The target was an HTH hxlR-type domain-containing protein.

Target sequence: MIEYKNKKYVCLLDLGFETIRGKWKSIIICHLYKGPKRFLELQRVTSGVSQKVLTEKLKELEEEEIVERIVYAEVPPRVEYKLSEKGRELGKAMKLIEEWSVKYYGNK

Starting minibinder: SPYYKTADDYEMAFANAGRLYEGGGDIKEIIKALEFYLQLEASEEFKPLLERLKVIAQQFLDMLRQ

Predicted complex (target, then binder):
């Protein structure tokens, strides 16, 4: 039994999957693996997500130190998101899952 | 509490105005958000961050009012 932030997990694999639980977090990580992106760019590749939900997911990923927010102090403000080093390691795992999915589901 | 709890909360509130502008949001709503932001207060720990972001928020507000 693993405790992390006042929650209990069966094992570290369980904790790992919780950090990306849901539809949007793994998709966000995969796109940020390609490089930093502005909020609007992320919204375009996460088709169907509301601005509110995307903001919430990015905040959760930031709280877990998977994603870093870069606020450029200019007018108008420019905001970009990138993977942290921890997030890039997790991104490698997501790319392997994507490759697996392409192999078994990519032709039907 | 009238104060946000983390530096991130102040940055998120500021970043939201920029995000709304980039997304083609209602200019009047963006102005209201910036006016609210300019009235925020912070504990001594976060006051330097908030003051820096308020300078930029004011400049952005001035741009939108033109």
């Amino acid at each position: 039994m693993i405790e992390y932030k006042n929650k209990k997990y069966v094992c570290l694999l369980d904790l790992g999957f919780e950090t990306i639980r849901g539809k949007w977090k793994s998709i966000i990580i995969c796109h940020l693996y390609k490089g930093p992106k502005r909020f609007l760019e992320l919204q375009r590749v996460t088709s169907g997500v509301s601005q509110k939900v995307l903001t919430e997911k990015l905040k959760e990923l930031e709280e877990e130190e998977i994603v870093e927010r870069i606020v450029y102090a200019e007018v108008p403000p420019r905001v970009e998101y990138k993977l942290s080093e921890k997030g890039r390691e997790l991104g490698k795992a997501m790319k392997l899952i994507e490759e697996w999915s392409v192999k078994y589901y990519g032709n039907k | 509490s009238p104060y946000y709890k983390t530096a991130d909360d102040y940055e998120m509130a500021f970043a939201n105005a920029g995000r709304l502008y980039e997304g083609g949001g209602d200019i009047k709503e963006i102005i209201k958000a910036l006016e609210f932001y300019l009235q925020l207060e912070a504990s001594e720990e976060f006051k330097p961050l908030l003051e820096r972001l308020k300078v930029i928020a004011q400049q952005f507000l001035d741009m939108l009012r033109q």

All structures and binding outcomes described here were predicted by a model, and none was measured.

The first mutant, M12Q, was superior by the score and became the template. In binder helix 1, Gln12 lay against the target's strand residue Arg69, as Met12 had. Nearby, binder Glu11 reached target Val71, and binder Arg19 hydrogen-bonded to target Tyr81, though it also approached the like-charged Arg69. An amide may have suited this charged neighbourhood better than methionine.

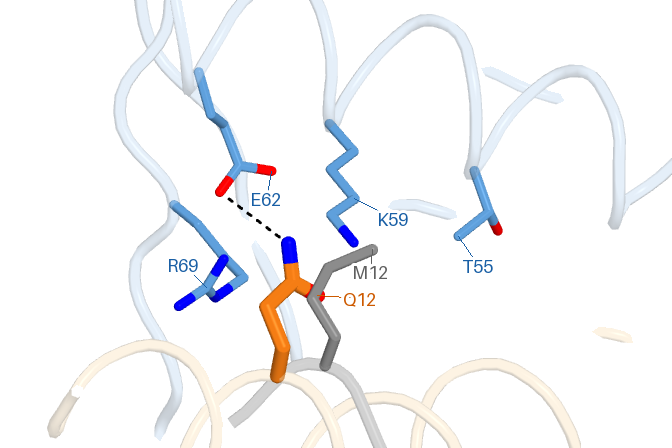
M12Q with target Thr55, Lys59, Glu62 and Arg69 (old side chain gray, new orange, target residues blue). Throughout, dashed lines are the polar contacts of just the one model drawn; some don't hold up in repeat predictions, and the text doesn't count them.

With A15V, predicted affinity was far lower. Ala15, in helix 1, had only grazed target Arg69, Val71 and Val79, and with valine the binder could not be placed reliably. The branched side chain perhaps lacked room in this template's arrangement.

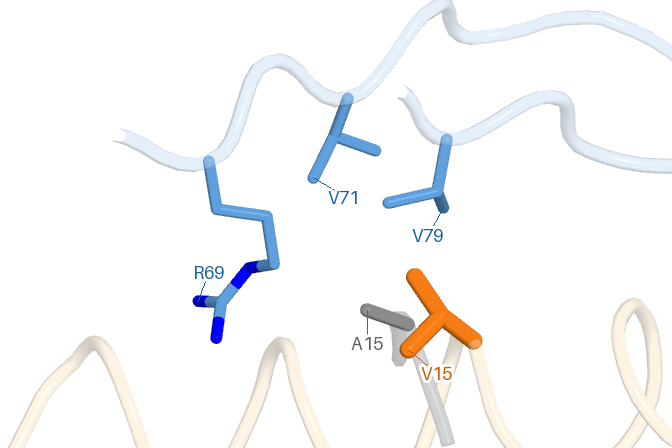
A15V beside target Arg69, Val71 and Val79.

A mutant combining E11D, A15Q, Y21F and F60M was far inferior by the score and had no dependable pose. Besides enlarging Ala15, it shortened Glu11, which had formed a salt bridge with target Arg69, and altered both rings on the target's Val75–Pro77 loop: Tyr21 from helix 1 and Phe60 from helix 3. No single swap could be blamed.

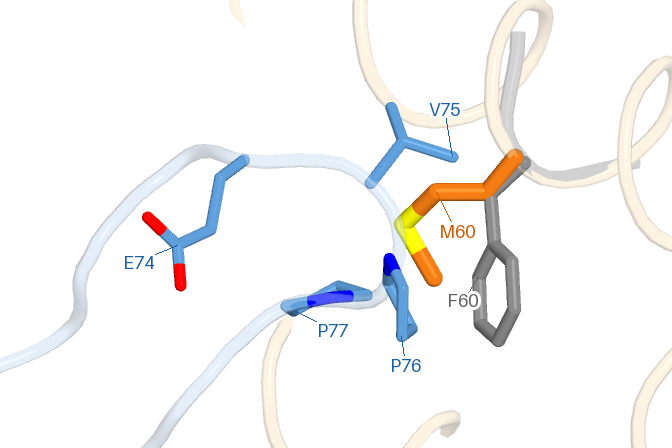
F60M, overlaid on the template's pose, with target Glu74 through Pro77.

G18I with G23A was predicted to bind more weakly. Both helix 1 glycines had hardly met the target, whereas Ile18 covered its Pro77, Arg78 and Val79, and Ala23 its Leu40. However, binder Phe14 left target Ala73, and binder Arg19 lost a backbone hydrogen bond with target Gln51, which may have outweighed the added packing.

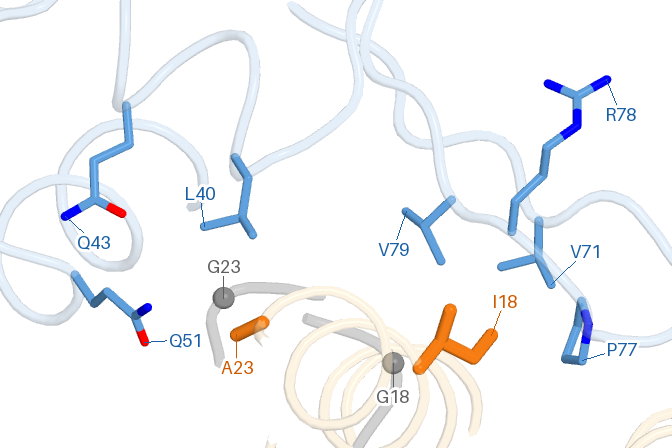
G18I and G23A with target residues including Leu40, Pro77, Arg78 and Val79.

L20P made predicted affinity much lower. Binder Leu20 had merely brushed target Gln51, yet no convincing complex remained. Proline lacks the amide hydrogen a helix relies on, so it probably distorted helix 1.

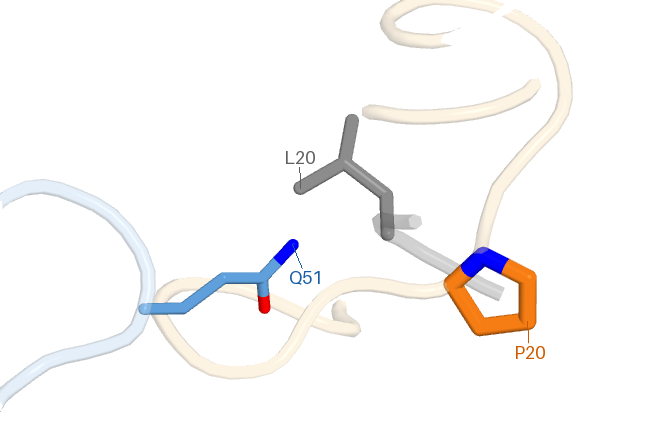
L20P, overlaid on the template's pose, near target Gln51.

G18I alone was inferior by the score. The isoleucine again settled onto target Pro77, Arg78 and Val79, and binder Phe14 and Arg19 lost the same contacts as in the double mutant. That disturbance therefore did not require G23A.

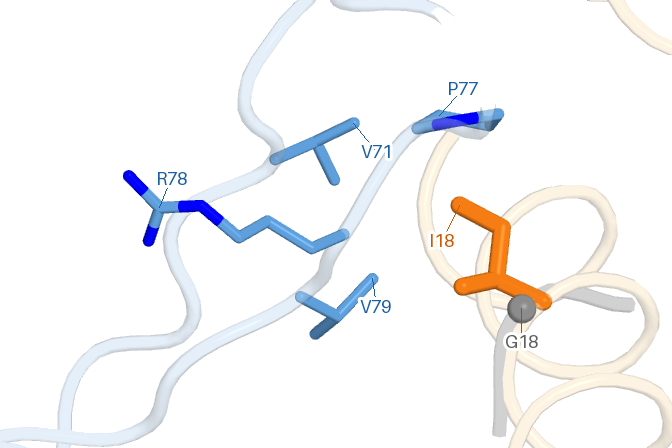
G18I with target Val71, Pro77, Arg78 and Val79.

Together, A15V, G18I, R19L and G23A gave higher predicted affinity, and all four entered the template. The binder shifted, with Val15 resting on target Arg69 and Val79, Ile18 on Pro77 through Val79, and Ala23 on Leu40. Leu19 kept the arginine's contact with target Phe39, giving up its hydrogen bonds but also removing a positive charge near Arg69. Binder Asp9 paired with target Lys59, and binder Glu22 hydrogen-bonded to the Val79 backbone.

Three of these swaps had already appeared in inferior mutants. Replacing Arg19 may have freed the helix to settle where the larger side chains fitted, although R19L was never tried alone.

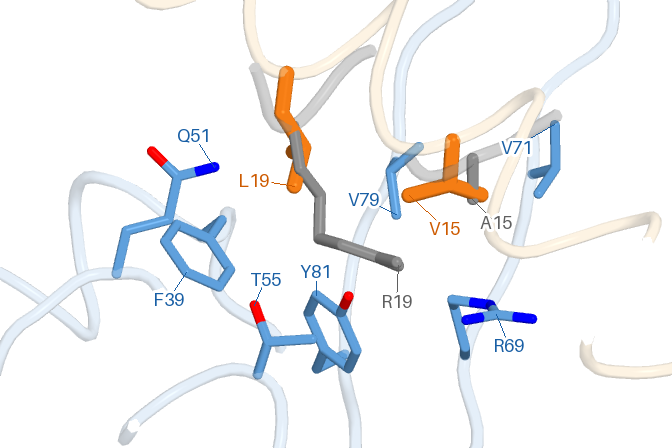
R19L and A15V with target residues including Phe39, Arg69 and Val79.

Restoring the glycines through I18G and A23G left a mutant predicted to bind far more weakly. Position 18 kept only a glancing contact with target Pro77, position 23 left Leu40, and binder Glu22 lost its hydrogen bond to target Val79. The pair of side chains that had hurt the earlier template thus helped this one.

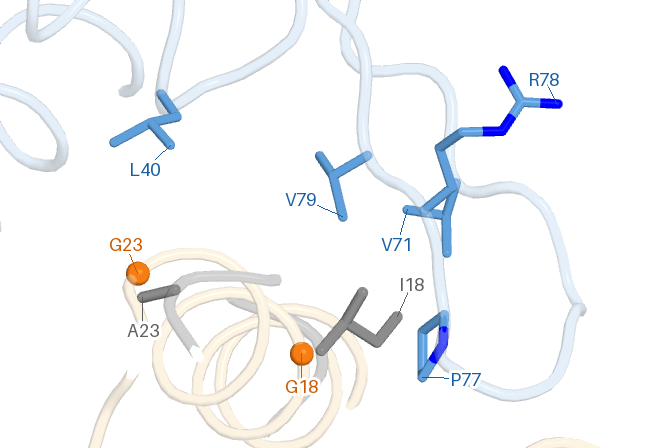
I18G and A23G with target Leu40, Val71 and Pro77 through Val79.

E22N with A23D proved far inferior by the score, and its docking was uncertain. Asparagine may have been too short for Glu22's hydrogen bond to the target's Val79 backbone, while aspartate put a charge where Ala23 had met the target's nonpolar Leu40. Either could have been responsible.

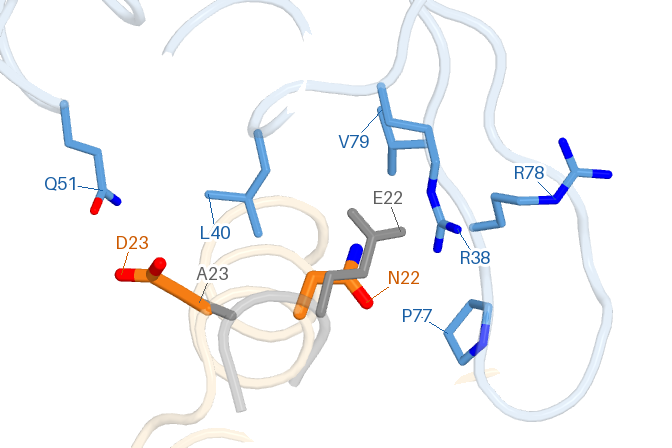
E22N and A23D with target residues including Arg38, Leu40 and Val79.

For F60Y, predicted affinity was much lower. Phe60, in helix 3, had lain against target Pro76 and Pro77, and one added hydroxyl left no trustworthy pose. The site presumably offered that group either no space or no hydrogen-bonding partner.

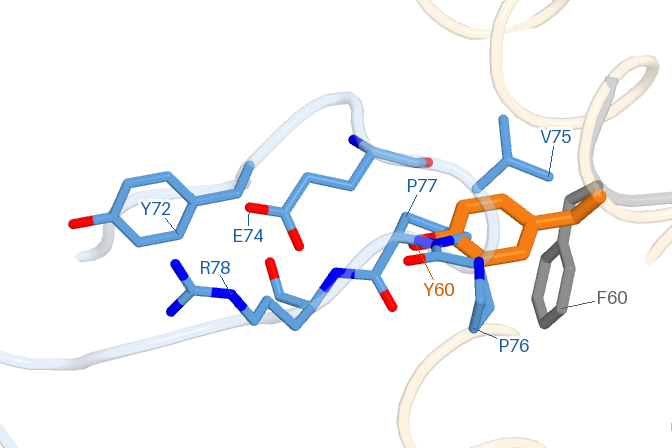
F60Y, overlaid on the template's pose, with target Tyr72 and Glu74 through Arg78.

The F14L and Q59N mutant was predicted to bind more tightly and became the template. In helix 1, Phe14 had by now only skimmed target Val71 and Pro77, and Leu14 made no lasting contact. In helix 3, position 59 stayed at the fringe of target Val75. The contacts did not explain the gain.

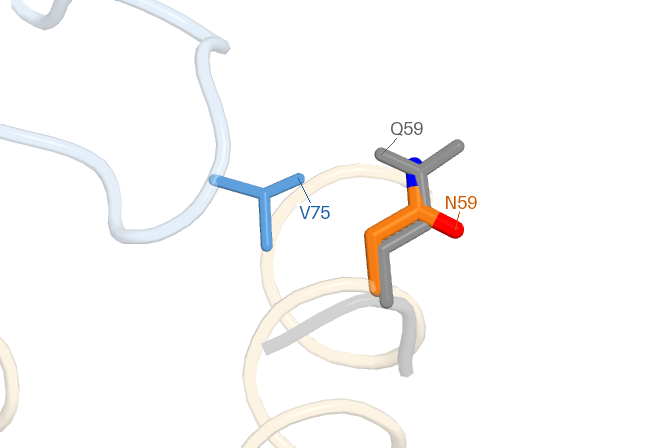
Q59N near target Val75.

Combining Q12N, L19D, E22A and F60W gave far lower predicted affinity and no reliable complex. Each swap altered a working contact: Gln12 had hydrogen-bonded to target Arg69, Leu19 had leaned on Phe39, Glu22 had engaged Arg38 and the Val79 backbone, and Phe60 had covered the loop prolines. A charge beside Phe39, lost polar bonds and an oversized ring were all plausible causes, but could not be separated.

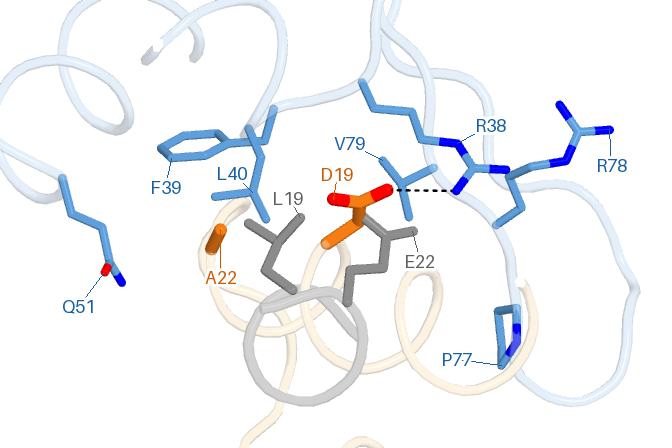
L19D and E22A with target residues including Arg38, Phe39 and Val79.

D8W was superior by the score and was carried forward. Asp8, early in helix 1, had formed a salt bridge with target Arg69 but sat close to the target's negative Glu62. Tryptophan spread across Leu58, Lys59 and Glu62 of the target helix and onto Arg69, with which it also made a backbone hydrogen bond. It probably relieved the repulsion while covering the hydrocarbon stems of these long side chains.

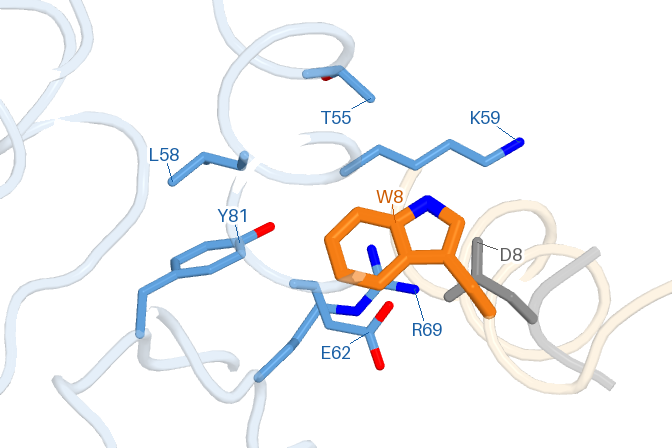
D8W with target residues including Leu58, Lys59, Glu62 and Arg69.

With W8D and E11K, the binder was predicted to bind more weakly. The tryptophan's packing gave way to the old mix of attraction and repulsion, and Lys11 could not replace Glu11's salt bridge to the target's positive Arg69. Binder Asp9 also lost its pairing with target Lys59.

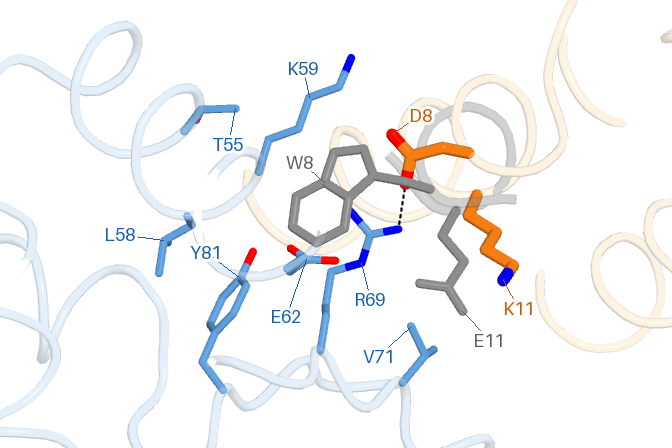
W8D and E11K with target residues including Lys59, Glu62 and Arg69.

M63F left predicted affinity about the same, so the template kept methionine. Near the end of helix 3, either side chain lay on target Val75 and Pro76, and the ring brought no evident advantage.

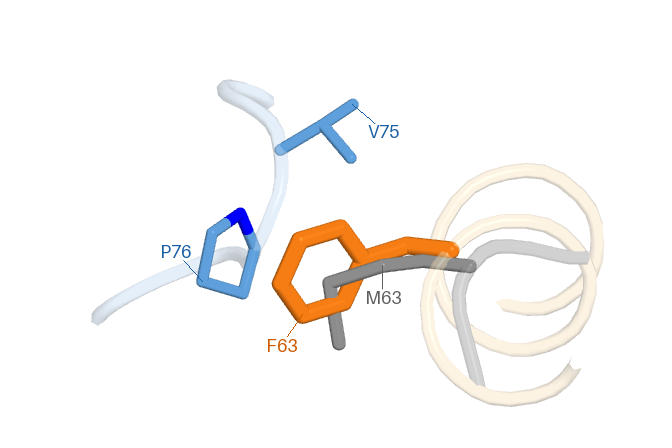
M63F beside target Val75 and Pro76.

E11I was roughly level by the score and was not adopted. Isoleucine exchanged the salt bridge with target Arg69 for nonpolar contact with the same residue. Binder Trp8 lost some contacts while Ile18 and Ala23 gained others, so the effects may have cancelled.

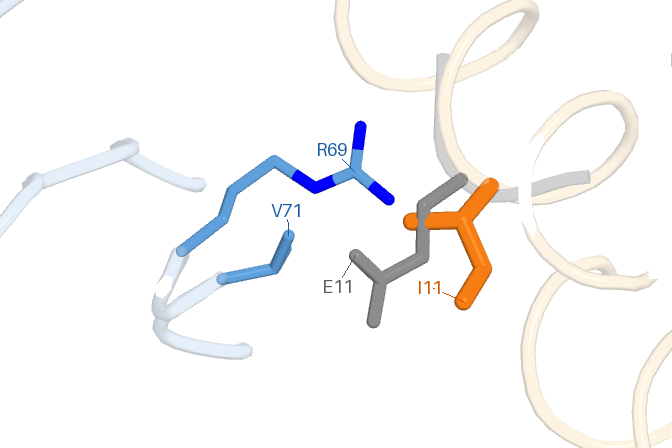
E11I beside target Arg69 and Val71.

Predicted affinity was lower for W8F. Phenylalanine still met target Lys59, Glu62 and Arg69, but no longer reached Leu58 or made the backbone hydrogen bond with Arg69. This suggested that tryptophan contributed more than simply removing the aspartate's charge.

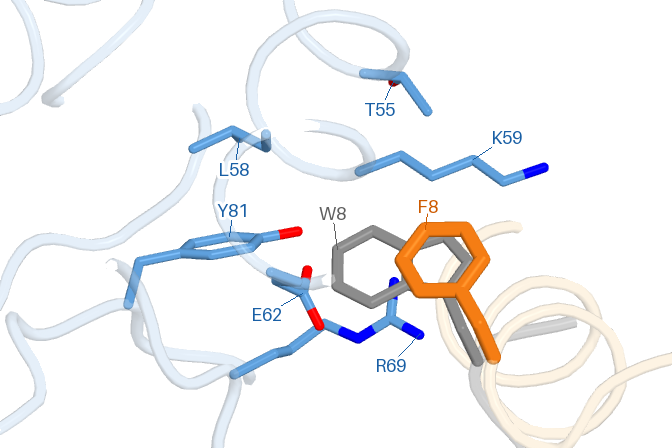
W8F with target residues including Leu58, Lys59, Glu62 and Arg69.

The M63A mutant was predicted to bind about as tightly as the template, which stayed unchanged. Methionine's packing on target Val75 and Pro76 dwindled to a light touch on Val75, so this contact apparently added little.

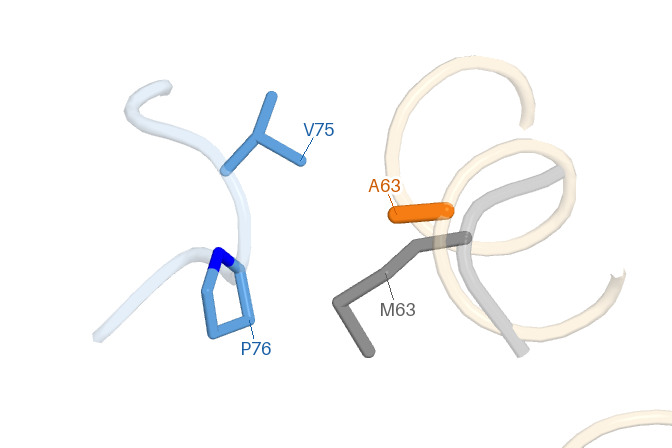
M63A beside target Val75 and Pro76.

The best design was the template established by D8W, far superior to the start by the score and with a confidently predicted interface. It carried D8W, M12Q, F14L, A15V, G18I, R19L, G23A and Q59N.

Final sequence: SPYYKTAWDYEQALVNAILLYEAGGDIKEIIKALEFYLQLEASEEFKPLLERLKVIAQNFLDMLRQ

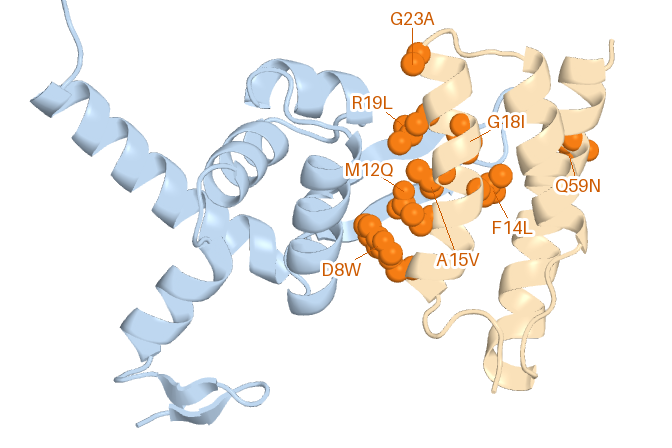
The final complex, with the target pale blue, the binder pale orange and side chains that differ from the start as orange spheres.

For this target, the predictions favored a binder whose helix 1 presented a nonpolar ridge: tryptophan at 8 between target Leu58 and Arg69, valine at 15 and isoleucine at 18 around Val79, and leucine at 19 on Phe39. The last three arrived as a set with Ala23, and enlarging 15 or 18 while Arg19 remained was unfavorable. Polar residues bordered the ridge, with binder Gln12 at target Arg69, Asp9 at Lys59 and Glu22 at Arg38. On the target's Pro76–Pro77 loop, the favored design placed Tyr21 and, from helix 3, Ile56 and Phe60.

Binder position 11 accepted glutamate or isoleucine, and 63 tolerated both large and small nonpolar residues. The predictions argued against proline within helix 1, a hydroxyl on the ring at 60 and a smaller residue at 8. Less certainly, since those swaps came in groups, they also disfavored shortening Glu22 or putting acids at 19 and 23, opposite target Phe39 and Leu40.